The target is a two-component regulator protein from Magnetospirillum gryphiswaldense, or possibly one domain of it. The binder is a minibinder of 64 residues.

Target sequence: MLNRKTIPVLLVEDNDADAGLVEYSLHDSTSVHFPVTRCRSLTEAQSALRRNEVFDIALLDLSLPDSAGAETVKRMRSVAPDMPIIILTGFDDPEFAEQMLNLGAQDYLVKGEADTATISRAIRYAITRMQLASEREKHAREVERLIKEANAANDRFC

Starting binder: PSLLYYPRGSPAWRRAMERFYAALRREGLLGPEDVERVRRKLKAYMGVDVSEEEARRVIEEAKQ

Predicted structure:
Amino acid sequence: MLNRKTIPVLLVEDNDADAGLVEYSLHDSTSVHFPVTRCRSLTEAQSALRRNEVFDIALLDLSLPDSAGAETVKRMRSVAPDMPIIILTGFDDPEFAEQMLNLGAQDYLVKGEADTATISRAIRYAITRMQLASEREKHAREVERLIKEANAANDRFC
Amino acid sequence: PSLLYYPRGSPAWRRAMERFYAALRREGLLGPEDVERVRRKLKAYMGVDVSEEEARRVIEEAKQ
Repeated sequence: MLNRKTIPVLLVEDNDADAGLVEYSLHDSTSVHFPVTRCRSLTEAQSALRRNEVFDIALLDLSLPDSAGAETVKRMRSVAPDMPIIILTGFDDPEFAEQMLNLGAQDYLVKGEADTATISRAIRYAITRMQLASEREKHAREVERLIKEANAANDRFC
Repeated sequence: PSLLYYPRGSPAWRRAMERFYAALRREGLLGPEDVERVRRKLKAYMGVDVSEEEARRVIEEAKQ
């Protein structure tokens, strides 16, 4: 019998009601097990990451006691360069969403509009997109390495 | 200019503020106990630091 895939989630949210809704939605999932670790501030989340606690994704509120807006995305990325980040916000503004995606977030979810299926799908898509970007980067570096090795081998016959 | 793309008083600013009011209503941040949270969200989404008094006025506008 196949077990549910486990995707550890870092939830950075200081509002108890908002966090509870997300935790309930993720707990309600039957296809994936989402163990949630909740942090109430960006500093707490950064400490967890520096202690090498393992998470496959971060759900990040941009209105935290110790960080706001674009700075929050930048600070999270600085300690977790390869972790997918989904923004959680009540602010449904397309230009703001585009700005956050340009800073390196993988998706942008509007609080109160996301049900279990929407959140679960967004998480899986964000992880897949990050994995594909990483594989493309690895392949590009390998091609560059092989070109350098070929050039070095040719120079030895001169 | 500013890192924000919303000059105060412009049509773009007013449109963004309407979405901000909608966000407050969606999140239920409409009472006097919510002033500090609204201040943080103004900084997070609109990039402005406001007084508690200004945040209270924003809450009253959101109720309308």

The site on the target takes in the loops around D14, S63 and F91, along with a helix that includes F96, Q99 and L103. The binder faces it with an N-terminal loop and its first and second helices. Nothing here is measured in a laboratory: every structure and every effect on binding is a model's prediction.

## Trial 1

Is Y6->L with R19->W harmful or helpful to the complex? Very harmful, by prediction. In the starting design, Y6 in the binder's loop grazes target E95, and R19 in its first helix forms a salt bridge with target D93. Tryptophan cannot replace that charge pairing, a plausible cause, though either mutation could contribute. The variant has no reliable modelled position on the target.

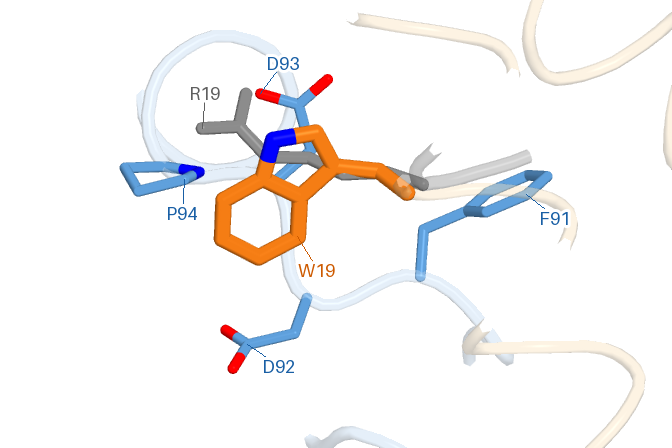
R19->W is shown near target F91, D92, D93 and P94, with the old side chain gray, the new one orange and target residues blue. Each close-up shows one of several predicted models, with close polar atoms joined by dashes; the description keeps to bonds found in a majority of the models.

## Trial 2

Is the variant with S2->P, P11->R, R19->F and A44->R better than the running best, worse, or the same? Its predicted binding is far worse. Binder S2 and P11 have no lasting contacts to lose. Phenylalanine, however, removes the charge facing target D93, and arginine may crowd the spot where the small A44 rests on target S63 and A68. With no dependable pose, these remain guesses.

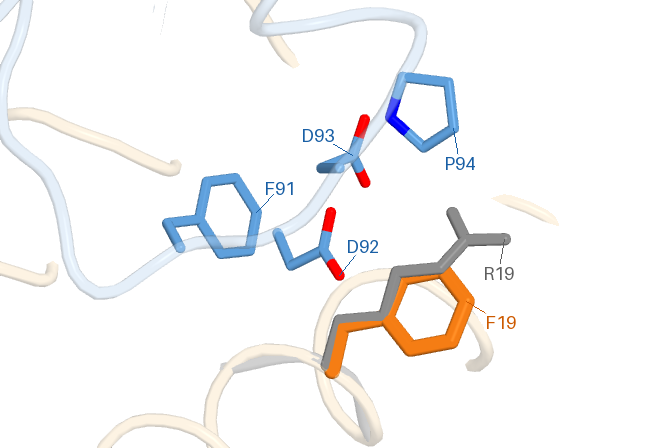
R19->F is shown by target F91, D93 and P94, with the variant overlaid on the earlier pose.

## Trial 3

Would K43->S compromise the binder's hold? Yes, severely, in the prediction. K43, in the binder's second helix, only brushes target A68, yet the model cannot place the variant with confidence. So light a contact does not explain the loss. Serine may support the helix less well than lysine does.

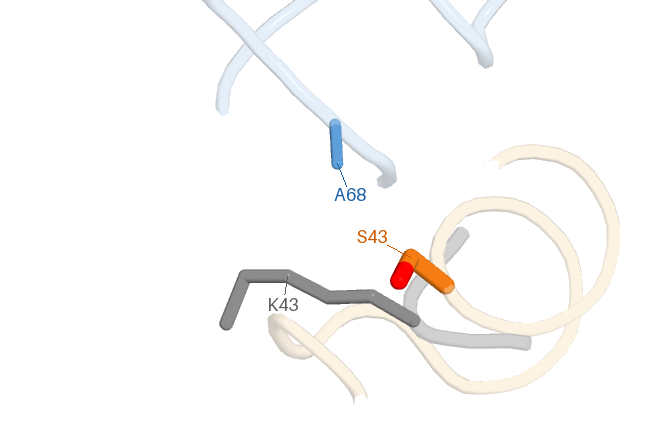
K43->S is shown beside target A68.

## Trial 4

Does the variant with L3->F and Y45->K bind more tightly than the running best? No, it is predicted to bind much less tightly. Binder L3 just reaches target Q99, whereas Y45, in the second helix, lies against target F91 and F96 and hydrogen-bonds to T89. Trading that ring for a charge in oily surroundings is the likelier culprit, but the mutations come together and the resulting pose is uncertain.

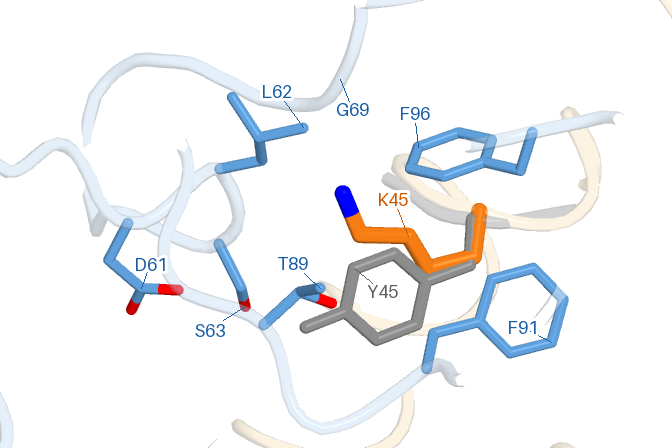
Y45->K is shown among target L62, T89, F91 and F96, with the variant superimposed on the earlier pose.

## Trial 5

Can the Y6->W variant out-bind the running best? No, the prediction has it falling short. The binder's tyrosine makes only glancing contact with target E95, and with tryptophan no clear pose emerges. A larger ring may offer little to this acidic patch.

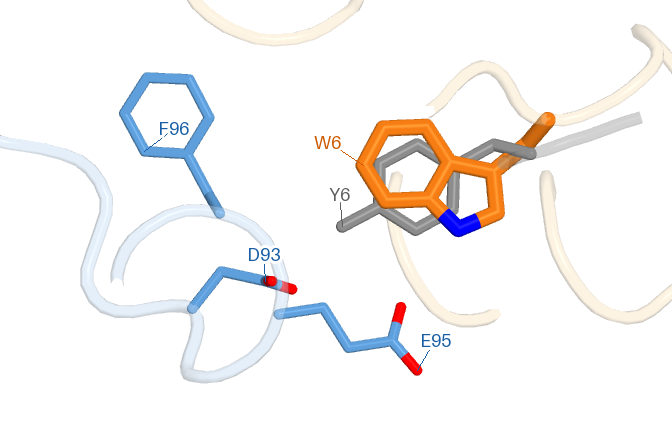
Y6->W is shown near target D93, E95 and F96.

## Trial 6

Is the combination of Y5->E, R19->E, K43->Y and A44->R harmful or helpful? It is predicted to be very harmful. Glutamate at binder position 19 would turn attraction to target D93 into repulsion, and another at position 5 adds negative charge near target E95. The other mutations put bulk beside target A68. No trustworthy pose results, and the blame cannot be divided.

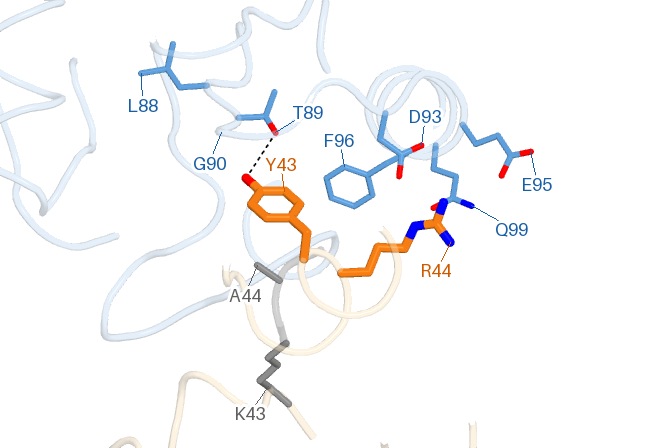
A44->R and K43->Y are shown with target residues including T89, G90, E95 and F96.

## Trial 7

Is the Y5->A variant better than the running best, worse, or the same? About the same, in predicted binding. Binder Y5 skims target E95 and Q99, while alanine keeps no regular contact, so the ring seems to contribute little. The starting design remains the running best.

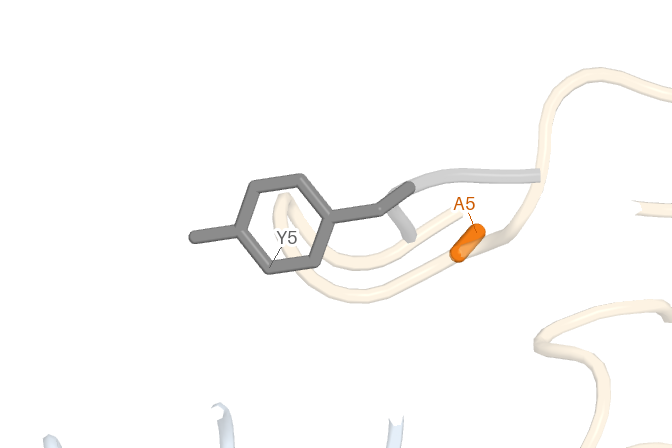
Y5->A is shown with the old binder overlaid on the new pose and no target residue near enough to draw.

## Trial 8

Would L3->F with Y6->R compromise the binder's hold? Unlikely; the hold is predicted to tighten. Where tyrosine grazed target E95, binder R6 forms salt bridges with both D93 and E95. Binder R19 also gains contact with target P94, while R37 leaves target N15. Since F3 makes no lasting contact here, charge pairing is the likelier source of the gain, though this trial does not isolate it. Both mutations are carried forward.

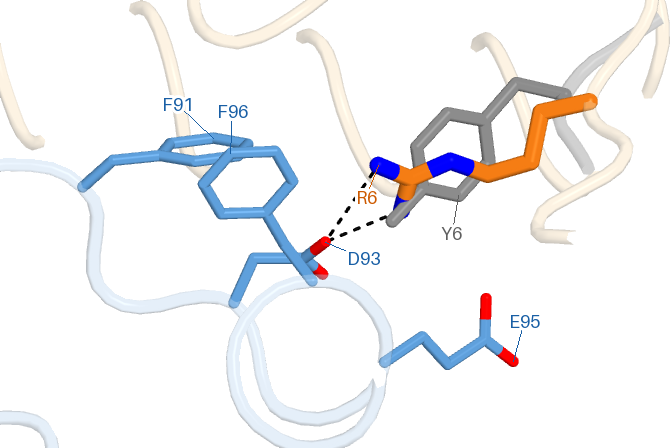
Y6->R is shown with target F91, D93, E95 and F96.

## Trial 9

Does the R19->N variant bind more tightly than the running best? No, far less tightly, the model predicts. Binder R19 lies along target F91, D93 and P94 and pairs with the charge of D93. The shorter, neutral asparagine hardly reaches D93, and binder R6 loses its bridge to target E95 as well. New contacts, including a hydrogen bond from binder Y45 to D93, do not compensate. This lone mutation suggests that arginine's reach and charge matter here.

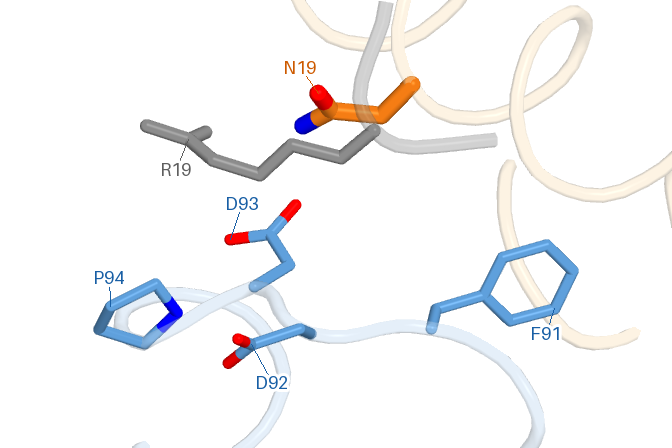
R19->N is shown beside target F91, D92, D93 and P94.

## Trial 10

Can the variant with R19->L and F20->W out-bind the running best? No, it is predicted to fall far short. Leucine gives up the salt bridge to target D93, and tryptophan enlarges the binder ring that rests on target F91. The model finds no convincing placement. Losing R19 could be enough, so this says little about tryptophan itself.

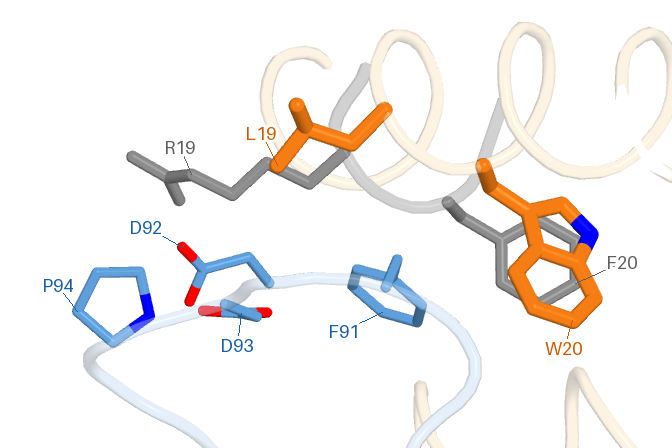
R19->L and F20->W are shown near target F91, D93 and P94.

## Trial 11

Is the combination of P7->E, A23->M, E27->A and K43->R harmful or helpful? Helpful, by prediction. In the binder's first helix, M23 extends alanine's contact with target G90 to the ring of F91. Replacing E27 sacrifices a hydrogen bond to the G90 backbone but removes a negative charge close to target D18. Binder R43 rests on target A68 as lysine did, and position 7 stays clear of the target.

Elsewhere, binder Y45 gains contact with target L62 and S63, and binder K41 no longer sits near the like charge of target K111. Better packing and less repulsion probably both help, but no single mutation can take the credit. All four join the running best.

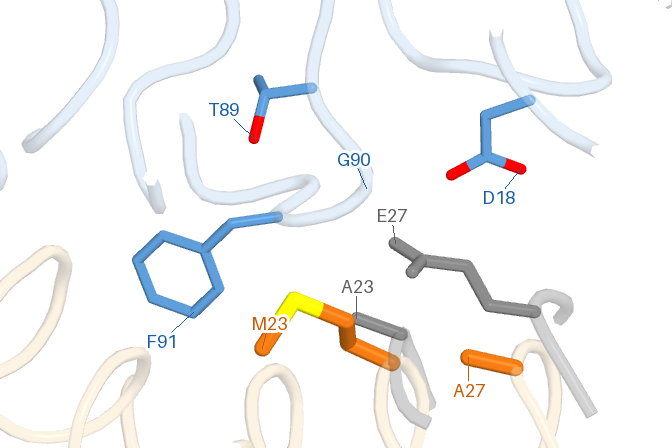
A23->M and E27->A are shown with target D18, T89, G90 and F91.

## Trial 12

Is the variant with P1->V, F20->M, R43->A and Y45->N better than the running best, worse, or the same? Far worse, in predicted binding. It removes the binder rings at positions 20 and 45, both of which touch target F91, and shortens the side chain on target A68. Asparagine is unlikely to cover target L62 and F96 as tyrosine does. Lost packing is a reasonable inference, though the pose is too uncertain to check.

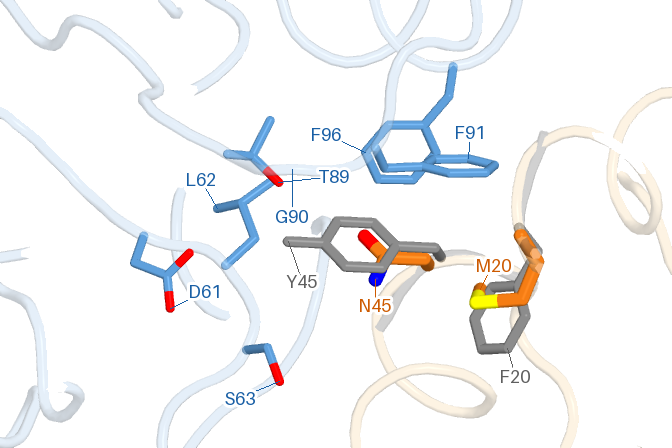
Y45->N and F20->M are shown by target L62, T89, F91 and F96, with the variant overlaid on the earlier pose.

## Trial 13

Would L4->A compromise the binder's hold? Unlikely; the model predicts a tighter hold. Binder L4 lies against target E95 and Q99, whereas A4 hydrogen-bonds to Q99 through its backbone. Its neighbor F3 gains contact with target F96 and Q99, although binder R40 and Y45 lose contacts with target S63. The smaller side chain seems to let the loop settle against the target helix. The mutation is carried forward.

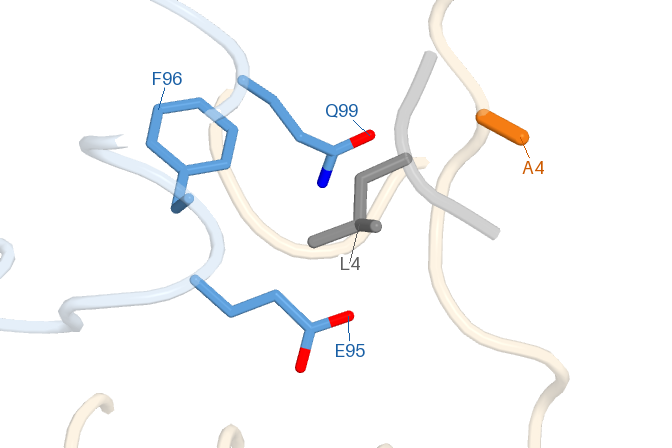
L4->A is shown beside target E95, F96 and Q99.

## Trial 14

Does the variant with P1->V, F20->Y, R40->H and R43->V bind more tightly than the running best? No, much less tightly, by prediction. Binder R40, in the second helix, bridges to target D14 and lies across L64 and P65, a role the shorter, mostly neutral histidine would struggle to fill. The other mutations alter residues touching target N102, F91 and A68. The model settles on no pose, and the cause stays open.

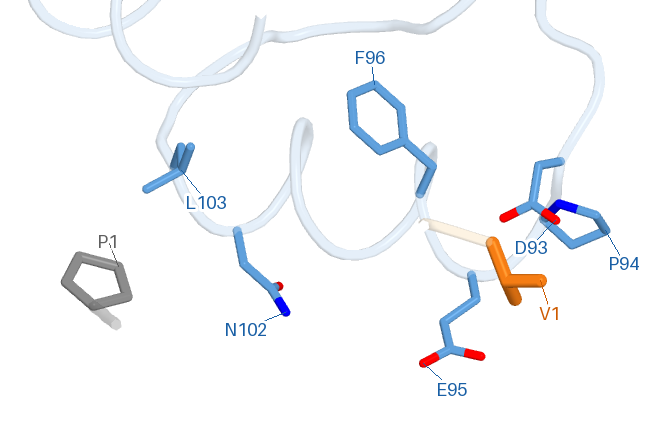
P1->V is shown with target residues including F96, N102 and L103, with the variant superimposed on the earlier pose.

## Trial 15

Can the variant with F3->L and R6->Y out-bind the running best? No, it is predicted to fall short. Both mutations restore starting residues. Binder F3 now nestles among target A70, F96, Q99, M100 and L103, where leucine keeps no steady contact. Y6 offers a hydrogen bond to target D93 in place of arginine's salt bridges. Binder Y5 moves onto target A70 and F96, apparently without making up the difference.

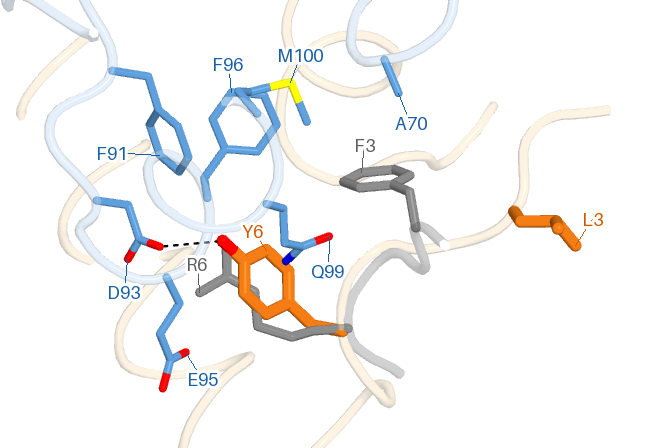
R6->Y and F3->L are shown with target A70, D93, E95, F96, Q99 and M100.

## Trial 16

Is R6->Y alone harmful or helpful? Very harmful, in the prediction. Hydrogen bonding to target D93 again replaces the bridges to D93 and E95. Binder F3 also loses target F96, Q99 and M100, while Y5 moves onto F96. R6 therefore seems to help position the whole loop, and F3 appears to depend on it. The contacts do not explain why this loss exceeds that in trial 15.

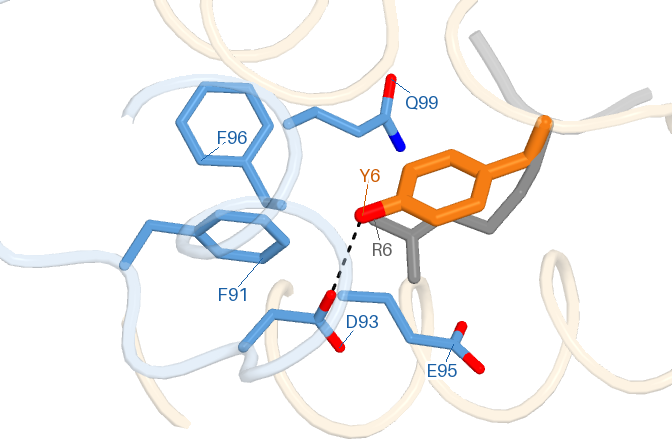
R6->Y is shown near target F91, D93, E95, F96 and Q99.

## Trial 17

Is the variant with P1->L, F3->Y, A4->H and R37->Y better than the running best, worse, or the same? Its predicted binding is far worse. Binder position 1 trades contact with target N102 for a light touch on L103. Y3 keeps most of phenylalanine's contacts but loses L103, and H4 lacks the backbone hydrogen bond to target Q99. Position 37 stays marginal, near target N15. A poorer fit of the loop is plausible, with no one mutation singled out.

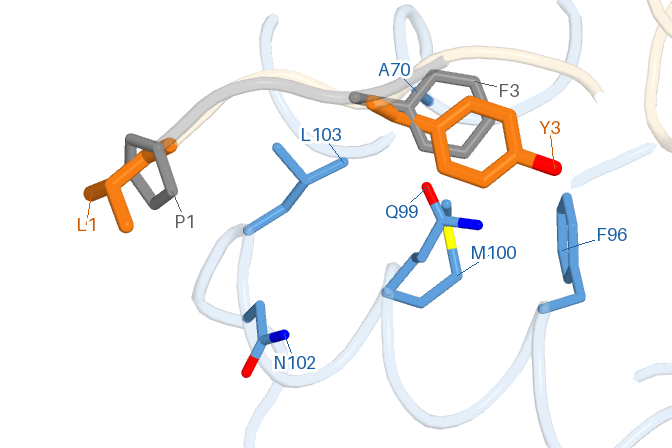
F3->Y and P1->L are shown with target A70, F96, Q99, M100, N102 and L103.

## Trial 18

Would A16->V with M23->D compromise the binder's hold? Yes, the predicted loss is large. In the binder's first helix, V16 presses on target F91, which alanine only brushed. D23 still touches target G90 and F91, but sets a charge against a nonpolar ring. Binder R19 shifts onto F91, losing P94 and its salt bridge with D93, while R26 gains a bridge to target D18 but nears the like-charged K111. Either mutation could drive this rearrangement.

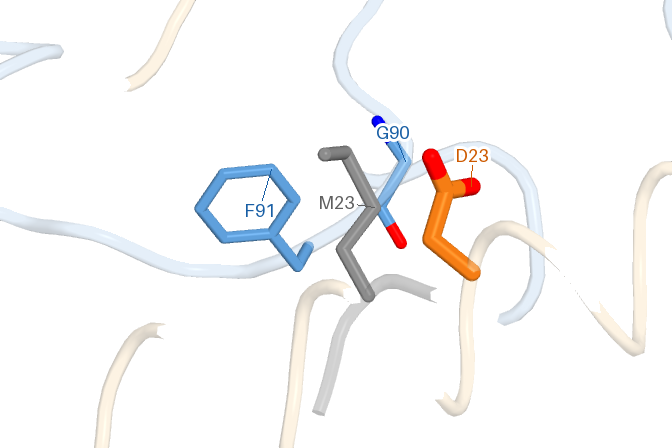
M23->D is shown beside target G90 and F91.

## Trial 19

Does the variant with R26->M, R40->M, R43->L and A44->Y bind more tightly than the running best? No, it is predicted to bind far less tightly. The methionines cannot supply binder R26's hydrogen bond to the target G90 backbone or R40's salt bridge with target D14. Leucine alters the contact with target A68, and tyrosine may be too large beside target S63. No reliable pose is available to separate these effects.

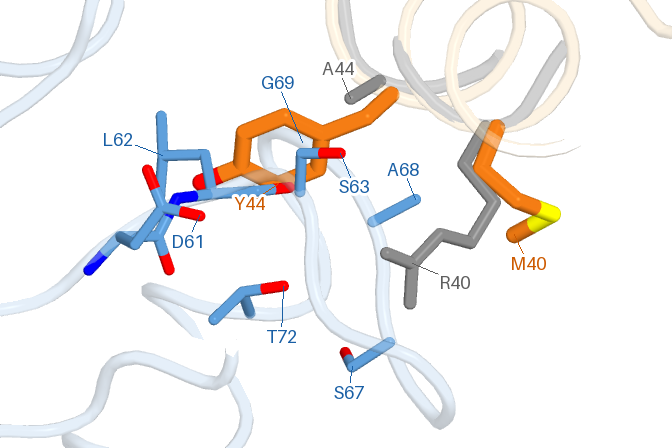
A44->Y and R40->M are shown near target L62, S63, A68 and G69, with the variant overlaid on the earlier pose.

## What the target wants

The overall best design comes from trial 13 and carries L3->F, L4->A, Y6->R, P7->E, A23->M, E27->A and K43->R. Its predicted binding is far better than the starting design's, and its interface is modelled with confidence.

Final binder: PSFAYRERGSPAWRRAMERFYAMLRRAGLLGPEDVERVRRKLRAYMGVDVSEEEARRVIEEAKQ

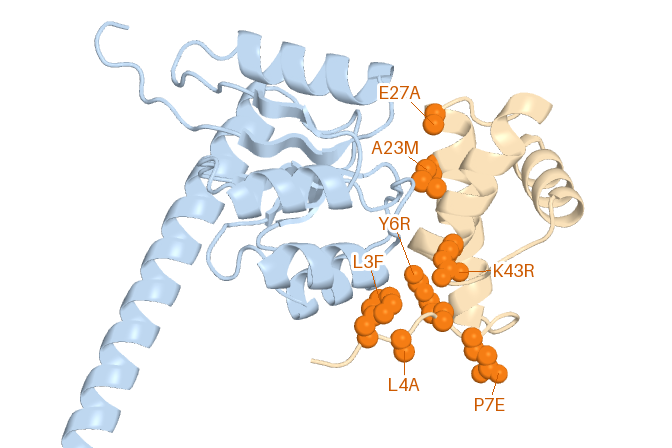
The final complex is shown with the target pale blue, the binder pale orange and the side chains that differ from the start as orange spheres.

The predictions favor long, positive side chains facing the target's acids: binder R6 at D93 and E95, and R19 at D93, each supported by a lone mutation. They also favor a small residue at binder position 4, which seems to let F3 lie against target F96, M100 and L103.

Around target F91, the favored design places the nonpolar F20 and M23 and the aromatic Y45, which also hydrogen-bonds to target T89. It keeps binder R40 at target D14, R26 at the G90 backbone, and the small A44 against S63 and A68. These positions are changed only in combination with others, so their individual roles are less certain.

The predictions argue against replacing R6 with tyrosine, giving up R19, or putting serine at binder position 43, where the favored designs have lysine or arginine. More tentatively, they discourage bulk at position 44, charge against target F91, and an acidic side chain near target D18.